# Fitting an antibody to a charged loop and a helical patch

The site on this DUF5659 domain-containing protein from Candidatus Uhrbacteria posed a mixed chemical problem. One loop carried an aspartate, a histidine and two arginines in a row, while leucines and a phenylalanine formed an oily patch nearby. An antibody Fv had to cover the nonpolar surface without leaving buried polar groups short of partners.

Target sequence: MKNEIVKNSDLGVSACWLAKGGILERLEPIDHRRVAFVFQLEDWMKADEQRFWNDTLLINAKAYFSAIKELKLRLHASSGTTL

Starting antibody: VH: EVQLVQSGGGLVQPGRSLRLSCTASGFTFSESEMSWVRQAPGKGLEWVGFIRNKGDNYTTEYAASVKGRFTISRDDSKSIAYLQMNSLKTEDTAVYYCTRDTWNSSYWGQGTLVTVSS VL: DVVMTQSPLSLPVTPGEPASISCRSSQSLLDEFDFNLLDWYLQKPGQSPQLLIYLSSRRSSGVPDRFSGSGSGTDFTLKISRVEAEDVGVYYCMQAIDESSYTFGPGTKVDIK

This is the structural model for those sequences.
């Protein structure tokens, strides 16, 4: 399953994946309120998700802040586009 | 074309049970969240609950007024959502709608009247 | 639960004139993504409800541009720029910030004078 993806609707985890160089493929609407962030699956992503929820994830603060802003920007832009 | 066709309503006595069905077509049912909303005669809309898809482990939520008495379930192989209503009370009398949201729309069934009366 | 109120509860209108409906919530509807999770629905006589506006200001598919939504936090407005006869019915706002207890406003009945 070479081209596997991983999805997450949580802003925090998704921003961590983006900040660490994860490749965001697309935004996938769940309903008119929620979106899933779709990433190319990489081996470190599931472990970092666990670290995030266990309060043990270390991340570059500026990279994380920039990732949050980028995800929000993409969300607001895509919600205005008919797909 | 998306369709939600409802069945299963009727007149029942207080304390009895009734199961409503909502048959879906025109979309990938197994990937969708399904909701129930009711409207008492001459009154406003009241959310009843929802059921998430398999990817979210079929989790459910219920309004406080029905929690413990109503159960939402689904059969993805048949594309049917169910509302099991137990211990019915007269205040449960309403038209019941099943609903499905998309990214920019909302689809509602035609409504099914449930009357709970002695 | 998040309590939703609407004003007015009854709104007689004249076709061709503007109309405005207010909705207020007991808690902020702003989510972590900076969206206001507020829907507007219309239930025309004898019909199932239909979605008009989502995320406080986005028009649902097929909704005419005479309908617009605005507001933020706890205070929201639905506007109809020029009312048409087909716009009669009951308008409901609904909050979706609390996924365990979605709630509707009491409704605003719009009818022709």
């Amino acid at each position: 399953m070479k081209n596997e993806i991983v999805k997450n609707s949580d802003l925090g985890v998704s921003a961590c994946w983006l900040a660490k160089g994860g490749i965001l493929e697309r935004l996938e609407p769940i309903d008119h309120r929620r979106v899933a962030f779709v990433f190319q699956l990489e081996d470190w992503m599931k472990a970092d998700e666990q670290r995030f929820w266990n309060d043990t994830l270390l991340i570059n603060a500026k990279a994380y802040f920039s990732a949050i802003k980028e995800l929000k920007l993409r969300l607001h832009a895509s919600s205005g586009t008919t797909l | 074309e998306v369709q939600l066709v409802q069945s299963g309503g009727g007149l029942v006595q207080p304390g009895r049970s009734l199961r409503l069905s909502c048959t879906a077509s025109g979309f990938t049912f197994s990937e969708s969240e399904m909701s129930w909303v009711r409207q008492a005669p001459g009154k406003g809309l009241e959310w009843v609950g929802f059921i998430r898809n398999k990817g979210d482990n079929y989790t459910t939520e219920y309004a406080a007024s029905v929690k413990g008495r109503f159960t939402i379930s689904r059969d993805d192989s048949k594309s049917i959502a169910y509302l099991q209503m137990n211990s019915l009370k007269t205040e449960d009398t309403a038209v019941y709608y099943c609903t499905r949201d998309t990214w920019n729309s909302s689809y509602w069934g035609q409504g099914t009247l449930v009357t709970v009366s002695s | 639960d998040v309590v939703m109120t609407q004003s007015p509860l009854s709104l007689p209108v004249t076709p061709g004139e503007p109309a405005s409906i207010s909705c207020r919530s007991s808690q902020s509807l702003l989510d972590e993504f900076d969206f206001n999770l507020l829907d507007w629905y219309l239930q025309k006589p004898g019909q199932s409800p239909q979605l008009l506006i989502y995320l406080s200001s986005r028009r649902s598919s097929g909704v005419p541009d005479r309908f617009s939504g605005s507001g933020s936090g706890t205070d929201f407005t639905l506007k109809i720029s020029r009312v048409e006869a087909e716009d009669v019915g009951v308008y409901y706002c609904m909050q979706a910030i609390d996924e365990s207890s979605y709630t509707f406003g009491p409704g605003t009945k719009v009818d022709i004078k």

All structures and effects on binding here came from computation, so they are presumably reasonable guesses, not measurements. Numbering is sequential along each chain, without an antibody scheme. Binder residues are marked VH or VL, and unmarked residues belong to the target. A script made each candidate by placing replacements in the best design so far, called the parent sequence.

## The charged loop and its surroundings

The first candidate combined VH Asn104Tyr with VL Asp34Gln/Asp39Tyr/Tyr54Gln. Originally, VL Asp34 formed a salt bridge with Lys72 and VL Asp39 with Arg33. His32 lay against VL Asp39 and VL Tyr54 and grazed VH Asn104. In summary, the prediction was a setback. VH Tyr104 reached Pro29, Ser78 and Ser79, but the antibody shifted and lost salt bridges to Lys72, Arg33 and Arg34, which probably outweighed the new packing.

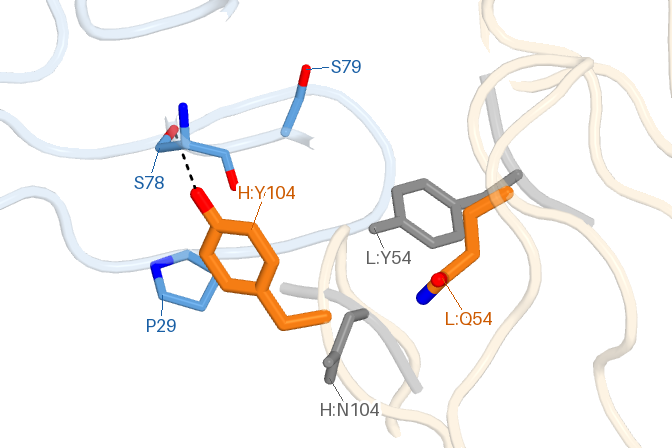
VH Asn104Tyr and VL Tyr54Gln near Pro29, Ser78 and Ser79, with the old binder laid onto the new pose, old side chains gray, new ones orange and target residues blue. In every panel, a dashed line is a polar contact in that particular model; some don't hold up in repeat predictions, and the text doesn't count them.

Next came VH Thr102Asp/Trp103Phe with VL Phe33Tyr/Asp98Glu. VH Thr102 had hydrogen-bonded to His32, VH Trp103 covered Pro29 and Thr81, and VL Phe33 met Leu11, Phe37 and Leu75. VL Asp98 had no steady partner. Carrying these replacements, the modelled complex appeared about as stable as that of the parent sequence, which was retained. The His32 bond, made between backbones, survived, and both new rings occupied similar surfaces. A new hydrogen bond from VL Tyr33 to Ser9 may have balanced contacts lost elsewhere.

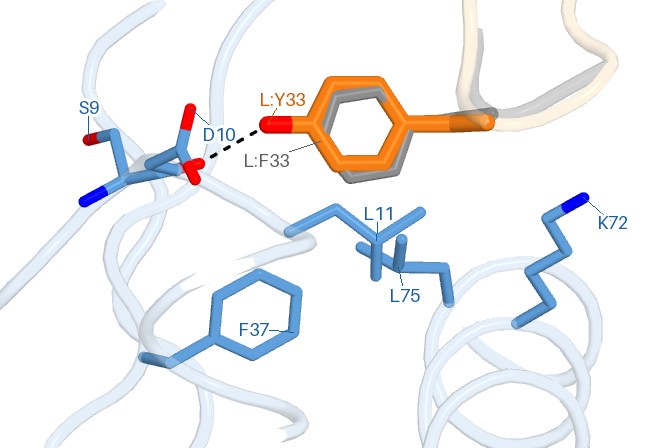
VL Phe33Tyr beside Ser9, Leu11, Phe37 and Leu75.

The binder was then changed by VH Ser105Arg and VL Leu55Tyr/Arg58Pro/Tyr102Thr. VL Arg58 had rested on Ser79, while the others only brushed His32 or Arg33. What followed for predicted binding was impairment. No reliable pose emerged, leaving the cause open.

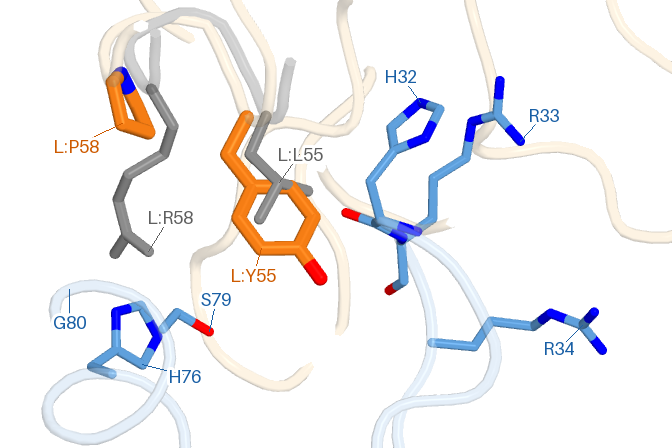
VL Leu55Tyr/Arg58Pro overlaid on the earlier pose, near His32, Arg33 and Ser79.

VH Arg52Glu with VL Phe33Leu/Asp39Glu/Tyr54Ser reversed a positive charge near Arg34, trimmed the ring on Leu11 and altered partners of His32 and Arg33. The computed verdict was a setback. The antibody could not be placed with confidence, but any relief of repulsion was apparently too small to offset the other changes.

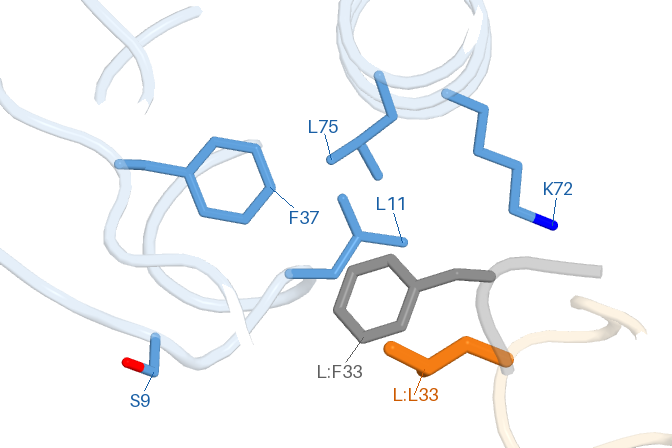
VL Phe33Leu among Leu11, Phe37 and Leu75.

Another candidate paired VH Asp101Lys with VL Phe33Leu. The aspartate had touched His32 and paired with Arg33, and the phenylalanine had covered the oily patch. With this pair, the predicted complex looked less stable than the parent's. VL Leu33 still met Leu11 and Leu75, but the pose moved, and the salt bridges from VH Asp101 to Arg33 and VH Glu33 to Arg34 disappeared. In this background, the charge reversal may have cost more than the new pose recovered.

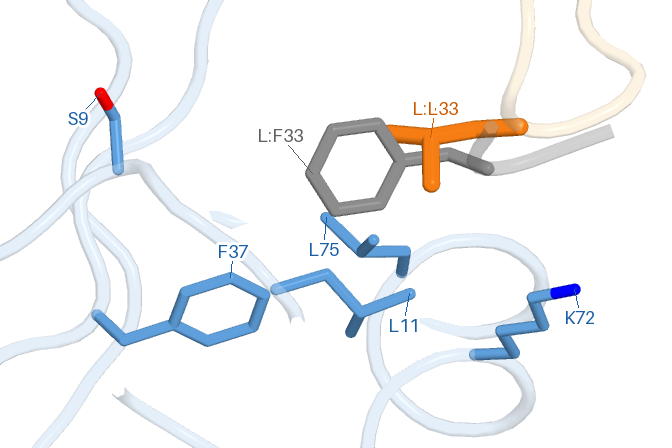
VL Phe33Leu with Leu11, Lys72 and Leu75.

## The helical patch and the flanks of the loop

VH Glu33Gln/Arg52Lys and VL Phe33Gln/Phe35Tyr changed the charged neighbours of Arg34, the ring on Leu11 and the ring lying across Leu75 and His76. Severe impairment of predicted binding followed. There was no trustworthy pose, though removing a salt bridge while putting polar groups against leucines could plausibly have hurt in both places.

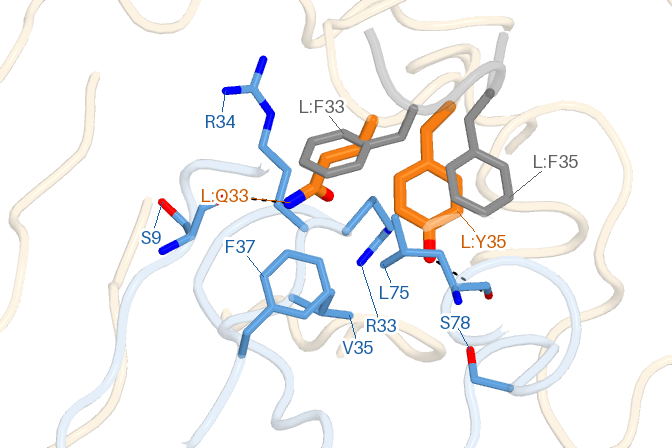
VL Phe33Gln/Phe35Tyr near Val35, Phe37 and Leu75.

VH Trp103Ser came with VL Phe33Trp/Asp39Tyr/Leu55Tyr. The old residues had, respectively, covered Pro29, met the oily patch, paired with Arg33 and skimmed the charged loop. The prediction amounted to a large setback. With no dependable structure, lost cover on Pro29 and crowding by the larger rings remained only possible explanations.

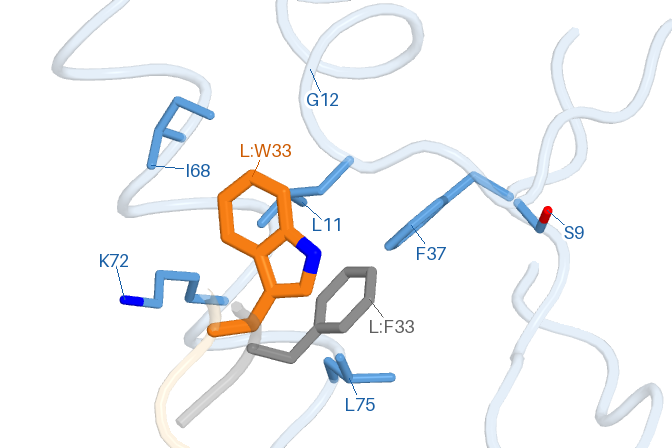
VL Phe33Trp beside Leu11, Phe37, Ile68 and Leu75.

In VH Glu33Ser with VL Phe35Tyr/Leu37Ile/Asp39Asn, the replaced acids had paired with Arg34 and Arg33. VL Phe35 had touched Leu75 and His76, and VL Leu37 had no lasting contact. So altered, the complex was predicted to be far less stable than the parent's. Its geometry was unresolved, but neutralizing both acids may have left the arginines poorly compensated.

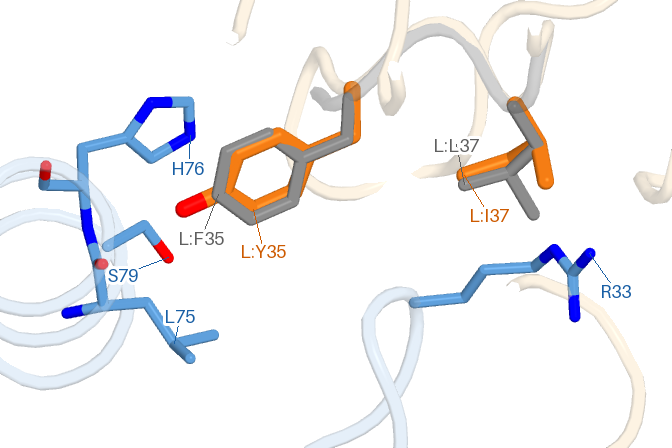
VL Phe35Tyr/Leu37Ile superimposed on the earlier pose, near Arg33, Leu75 and His76.

VH Trp103Ile and VL Phe33Leu exchanged aromatic rings for branched aliphatic side chains, one at Pro29 and Thr81, the other at Leu11, Phe37 and Leu75. The consequence for predicted binding was enhancement, and this candidate became the parent sequence. VH Ile103 sat against Pro29 and Thr82, while VL Leu33 kept Leu11, Leu75 and a backbone hydrogen bond to His76. Smaller nonpolar groups perhaps fitted more easily, although neither replacement was tested alone.

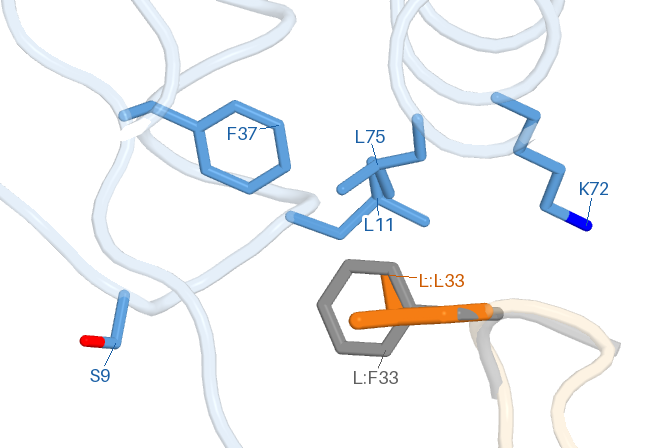
VL Phe33Leu facing Leu11, Phe37 and Leu75.

## Around His32 and Arg33

VL Tyr54Thr/Ala96Leu shortened a framework residue resting on His32 and enlarged a CDR-L3 residue touching Arg33. Overall, this was a major computed setback. No convincing arrangement was found. The histidine may have lost useful aromatic cover, or the leucine may have crowded the arginine.

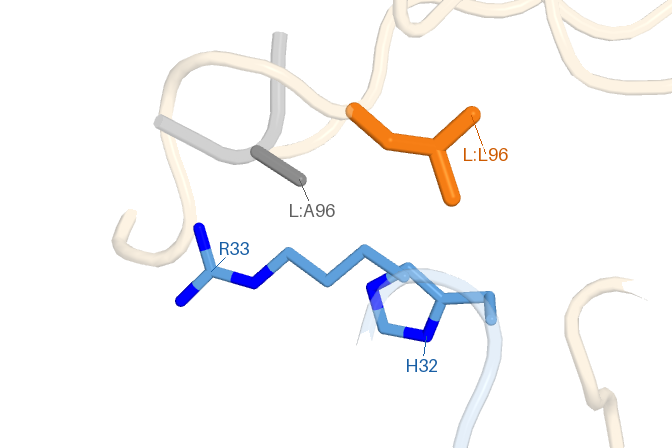
VL Ala96Leu next to His32 and Arg33.

VH Ser105Leu and VL Tyr54Leu both concerned His32, which the serine had grazed and the tyrosine had leaned on. Bearing these leucines, the modelled complex appeared much less stable than the parent's. The pose was uncertain, but the result hinted that nonpolar bulk alone did not satisfy this polar loop.

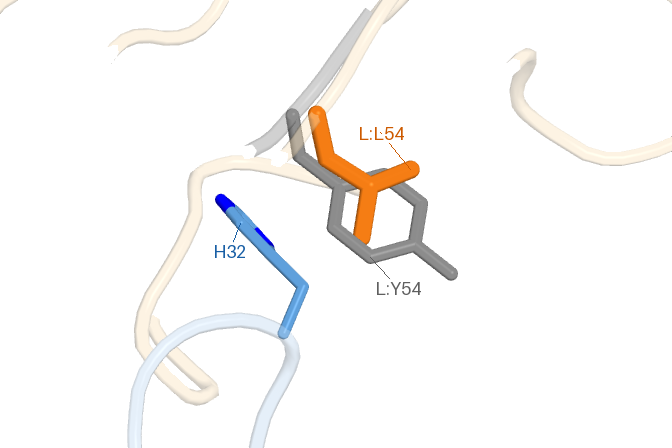
VL Tyr54Leu laid onto the earlier pose beside His32.

The parent sequence next received VH Ser105Thr and VL Tyr54Arg/Arg58Gln/Met94Trp. Apart from VL Tyr54 on His32, these positions had made only glancing contact with His32, Gly80 or Arg33. Expected binding was heavily impaired, and no clear pose formed. An arginine beside an already positive loop was one suspect, and the bulky tryptophan another.

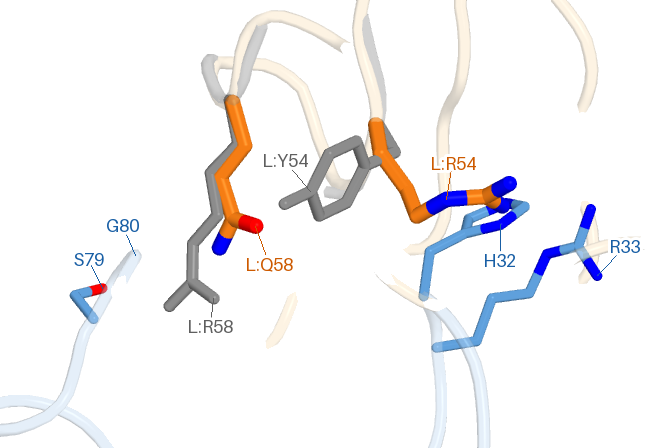
VL Tyr54Arg/Arg58Gln placed on the earlier pose, with His32, Arg33, Ser79 and Gly80.

## The rims at Lys72 and Pro29

VH Asp56Ser accompanied VL Asp34Ser/Phe35Leu/Arg58Lys. VL Asp34 had paired with Lys72 and VL Phe35 had covered Leu75 and His76, while VH Asp56 and VL Arg58 only skimmed Arg34 and Gly80. In sum, a large setback was predicted. Losing the Lys72 salt bridge was a reasonable explanation, though no reliable structure supported it.

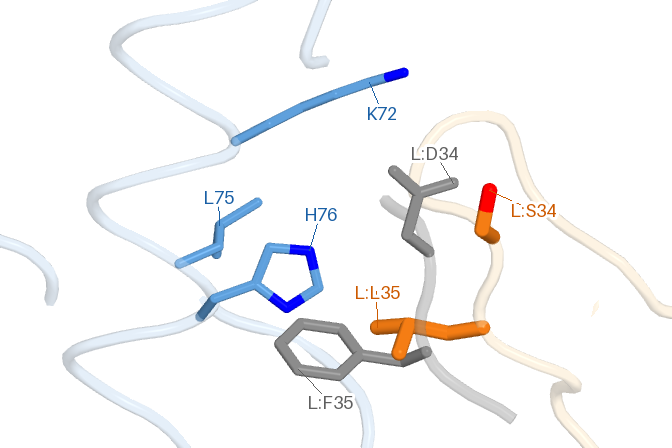
VL Asp34Ser/Phe35Leu by Lys72, Leu75 and His76.

VH Thr102Asn/Ile103His with VL Glu32Trp/Asp39Tyr replaced residues whose backbones bonded to His32 and Lys72, along with the isoleucine on Pro29 and an acid paired with Arg33. With these in place, the computed complex seemed far less stable than the parent's. It had no well-defined pose. As in earlier candidates, giving up the short acid at VL Asp39 may have contributed.

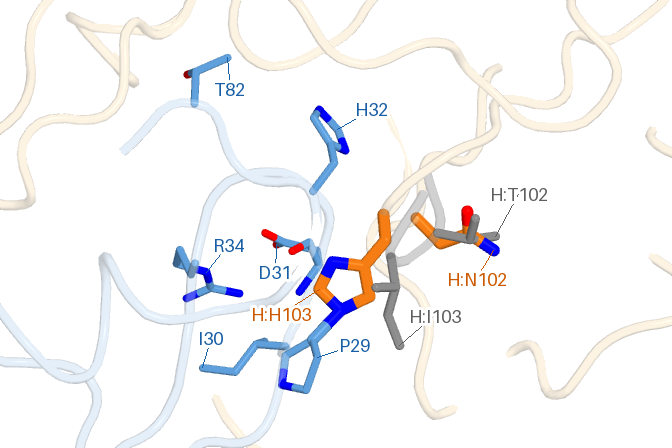
VH Thr102Asn/Ile103His near Pro29, His32 and Thr82.

The binder was next altered by VH Asn53Arg and VL Asp31Asn/Phe35Leu/Ile97His. Of the old residues, only VL Phe35 had held steady contacts, with Leu75 and His76. Predicted binding was enhanced, and all four replacements entered the parent sequence. VH Arg53 now reached Ile30, and VL Leu35 stayed on Leu75. Arg34 lay against VH Arg52 and traded its salt bridge with VH Glu33 for one with VH Asp56. The added CDR-H2 packing may have helped, but the credit could not be divided.

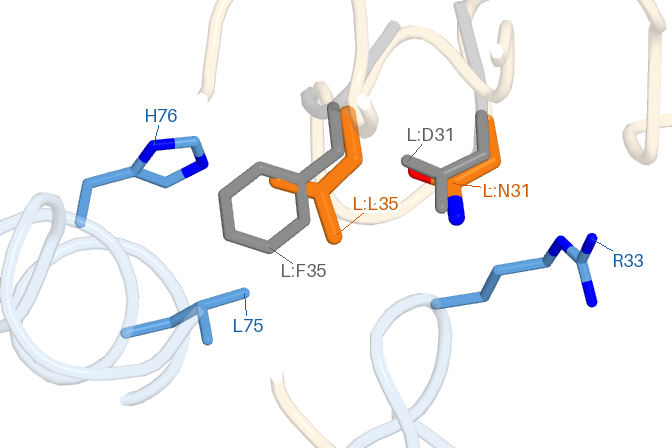
VL Asp31Asn/Phe35Leu with Arg33, Leu75 and His76.

VH Asp56Gln/Ile103Thr and VL Leu33Val/Met94Trp changed that new partner of Arg34, the nonpolar contacts with Pro29, Leu11 and Leu75, and a methionine just within reach of Arg33. The predicted result was a severe setback. Placement was unreliable, although a lost charge pair and shorter side chains on both nonpolar surfaces offered plausible causes.

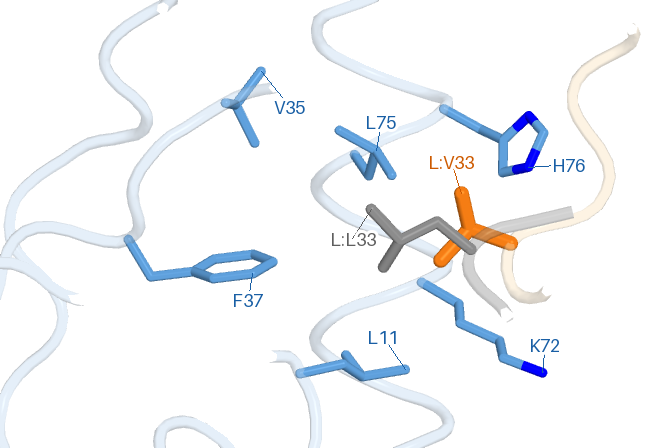
VL Leu33Val among Leu11, Val35, Phe37 and Leu75.

## Between CDR-H3 and CDR-L3

VH Asp101Lys with VL Asp98Thr removed one acid that touched His32 and paired with Arg33, and another that had no steady partner. Carrying both, the modelled complex appeared about as stable as the parent's, and the parent sequence stayed. The pose shifted: VH Lys101 still touched His32, which gained hydrogen bonds from VH Glu33 and the backbone of VL Thr98. These seemingly compensated for the lost salt bridge and the lost backbone bond from VH Thr102.

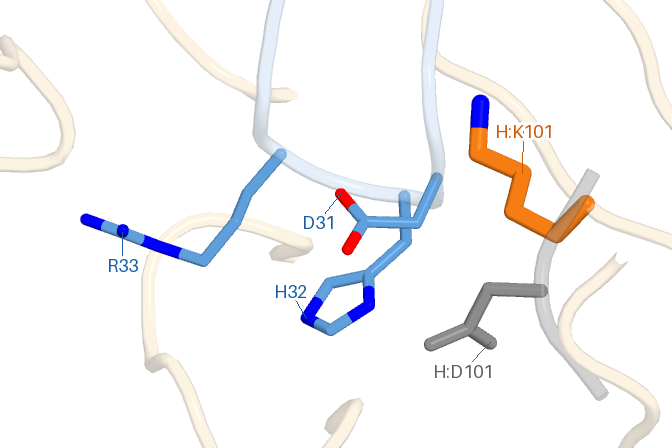
VH Asp101Lys beside Asp31, His32 and Arg33.

VH Asp101Lys was then combined with VL Ser60Asp/Asp98Thr/Tyr102Met. Besides the same two acids, this replaced a serine with no steady contact and a tyrosine that grazed Arg33. What followed was enhancement of predicted binding, and the candidate was kept. The pose again shifted, with VL Met102 now against His32 and VH Lys101 bonding to that histidine backbone to backbone. Comparison with the previous candidate pointed to VL Ser60Asp/Tyr102Met as the difference. The methionine was the likelier contributor, since VL Asp60 made no steady contact.

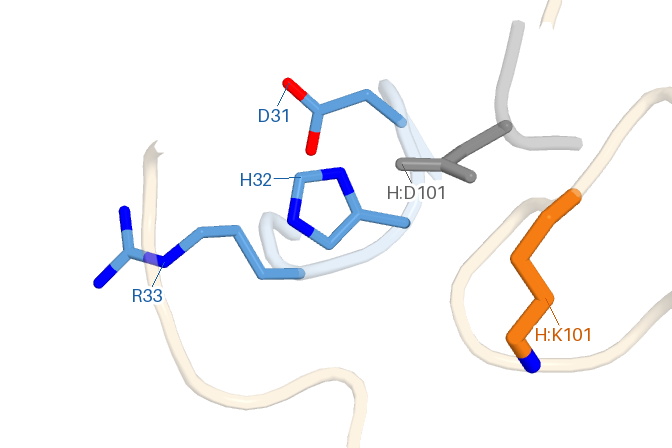
VH Asp101Lys at the loop residues Asp31, His32 and Arg33.

## The whole interface

That candidate was the best overall, with a confidently modelled interface and far better predicted binding than the start. It carried VH Asn53Arg/Asp101Lys/Trp103Ile and VL Asp31Asn/Phe33Leu/Phe35Leu/Ser60Asp/Ile97His/Asp98Thr/Tyr102Met.

Final sequence: VH: EVQLVQSGGGLVQPGRSLRLSCTASGFTFSESEMSWVRQAPGKGLEWVGFIRRKGDNYTTEYAASVKGRFTISRDDSKSIAYLQMNSLKTEDTAVYYCTRKTINSSYWGQGTLVTVSS VL: DVVMTQSPLSLPVTPGEPASISCRSSQSLLNELDLNLLDWYLQKPGQSPQLLIYLSSRRDSGVPDRFSGSGSGTDFTLKISRVEAEDVGVYYCMQAHTESSMTFGPGTKVDIK

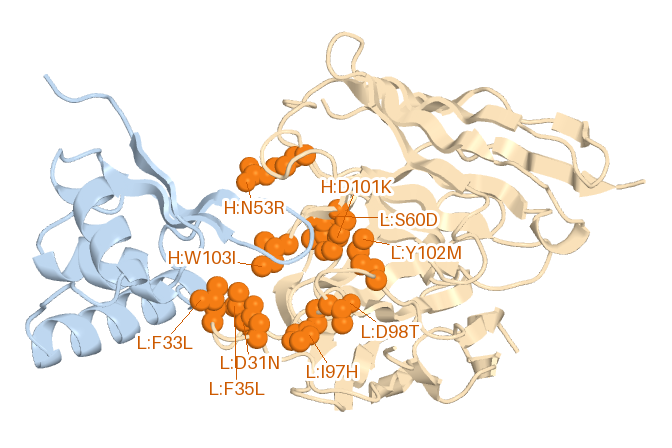
The final complex, with the target pale blue, the binder pale orange and side chains that differ from the start as orange spheres.

The predictions favored a binder that enclosed His32. In the best design, VH Glu33, VH Phe50, VH Lys101 and VL Met102 surrounded it, while backbone hydrogen bonds from CDR-H3 and CDR-L3 held the loop. On the nonpolar surfaces, they favored medium-sized aliphatic side chains: VH Ile103 on Pro29 and Val35, and VL Leu33 on Leu11 and Leu75. VL Leu35 on His76 and VH Arg53 on Ile30 extended the packing. Short acids suited the flanking positive charges, with VH Asp56 at Arg34 and VL Asp34 at Lys72.

The warnings were less certain, because replacements always came in groups. Every candidate that replaced VL Asp34, VL Asp39, VL Tyr54, VH Glu33 or VH Asp56 was predicted to bind worse, although VL Asp39 was no longer a main contact in the final pose and VL Tyr54 had moved to Leu83. The predictions also disfavored candidates with serine, threonine or histidine at VH position 103, or glutamine, tryptophan or valine at VL position 33. They tolerated giving up the salt bridge from VH Asp101 to Arg33 only in designs where His32 gained new partners.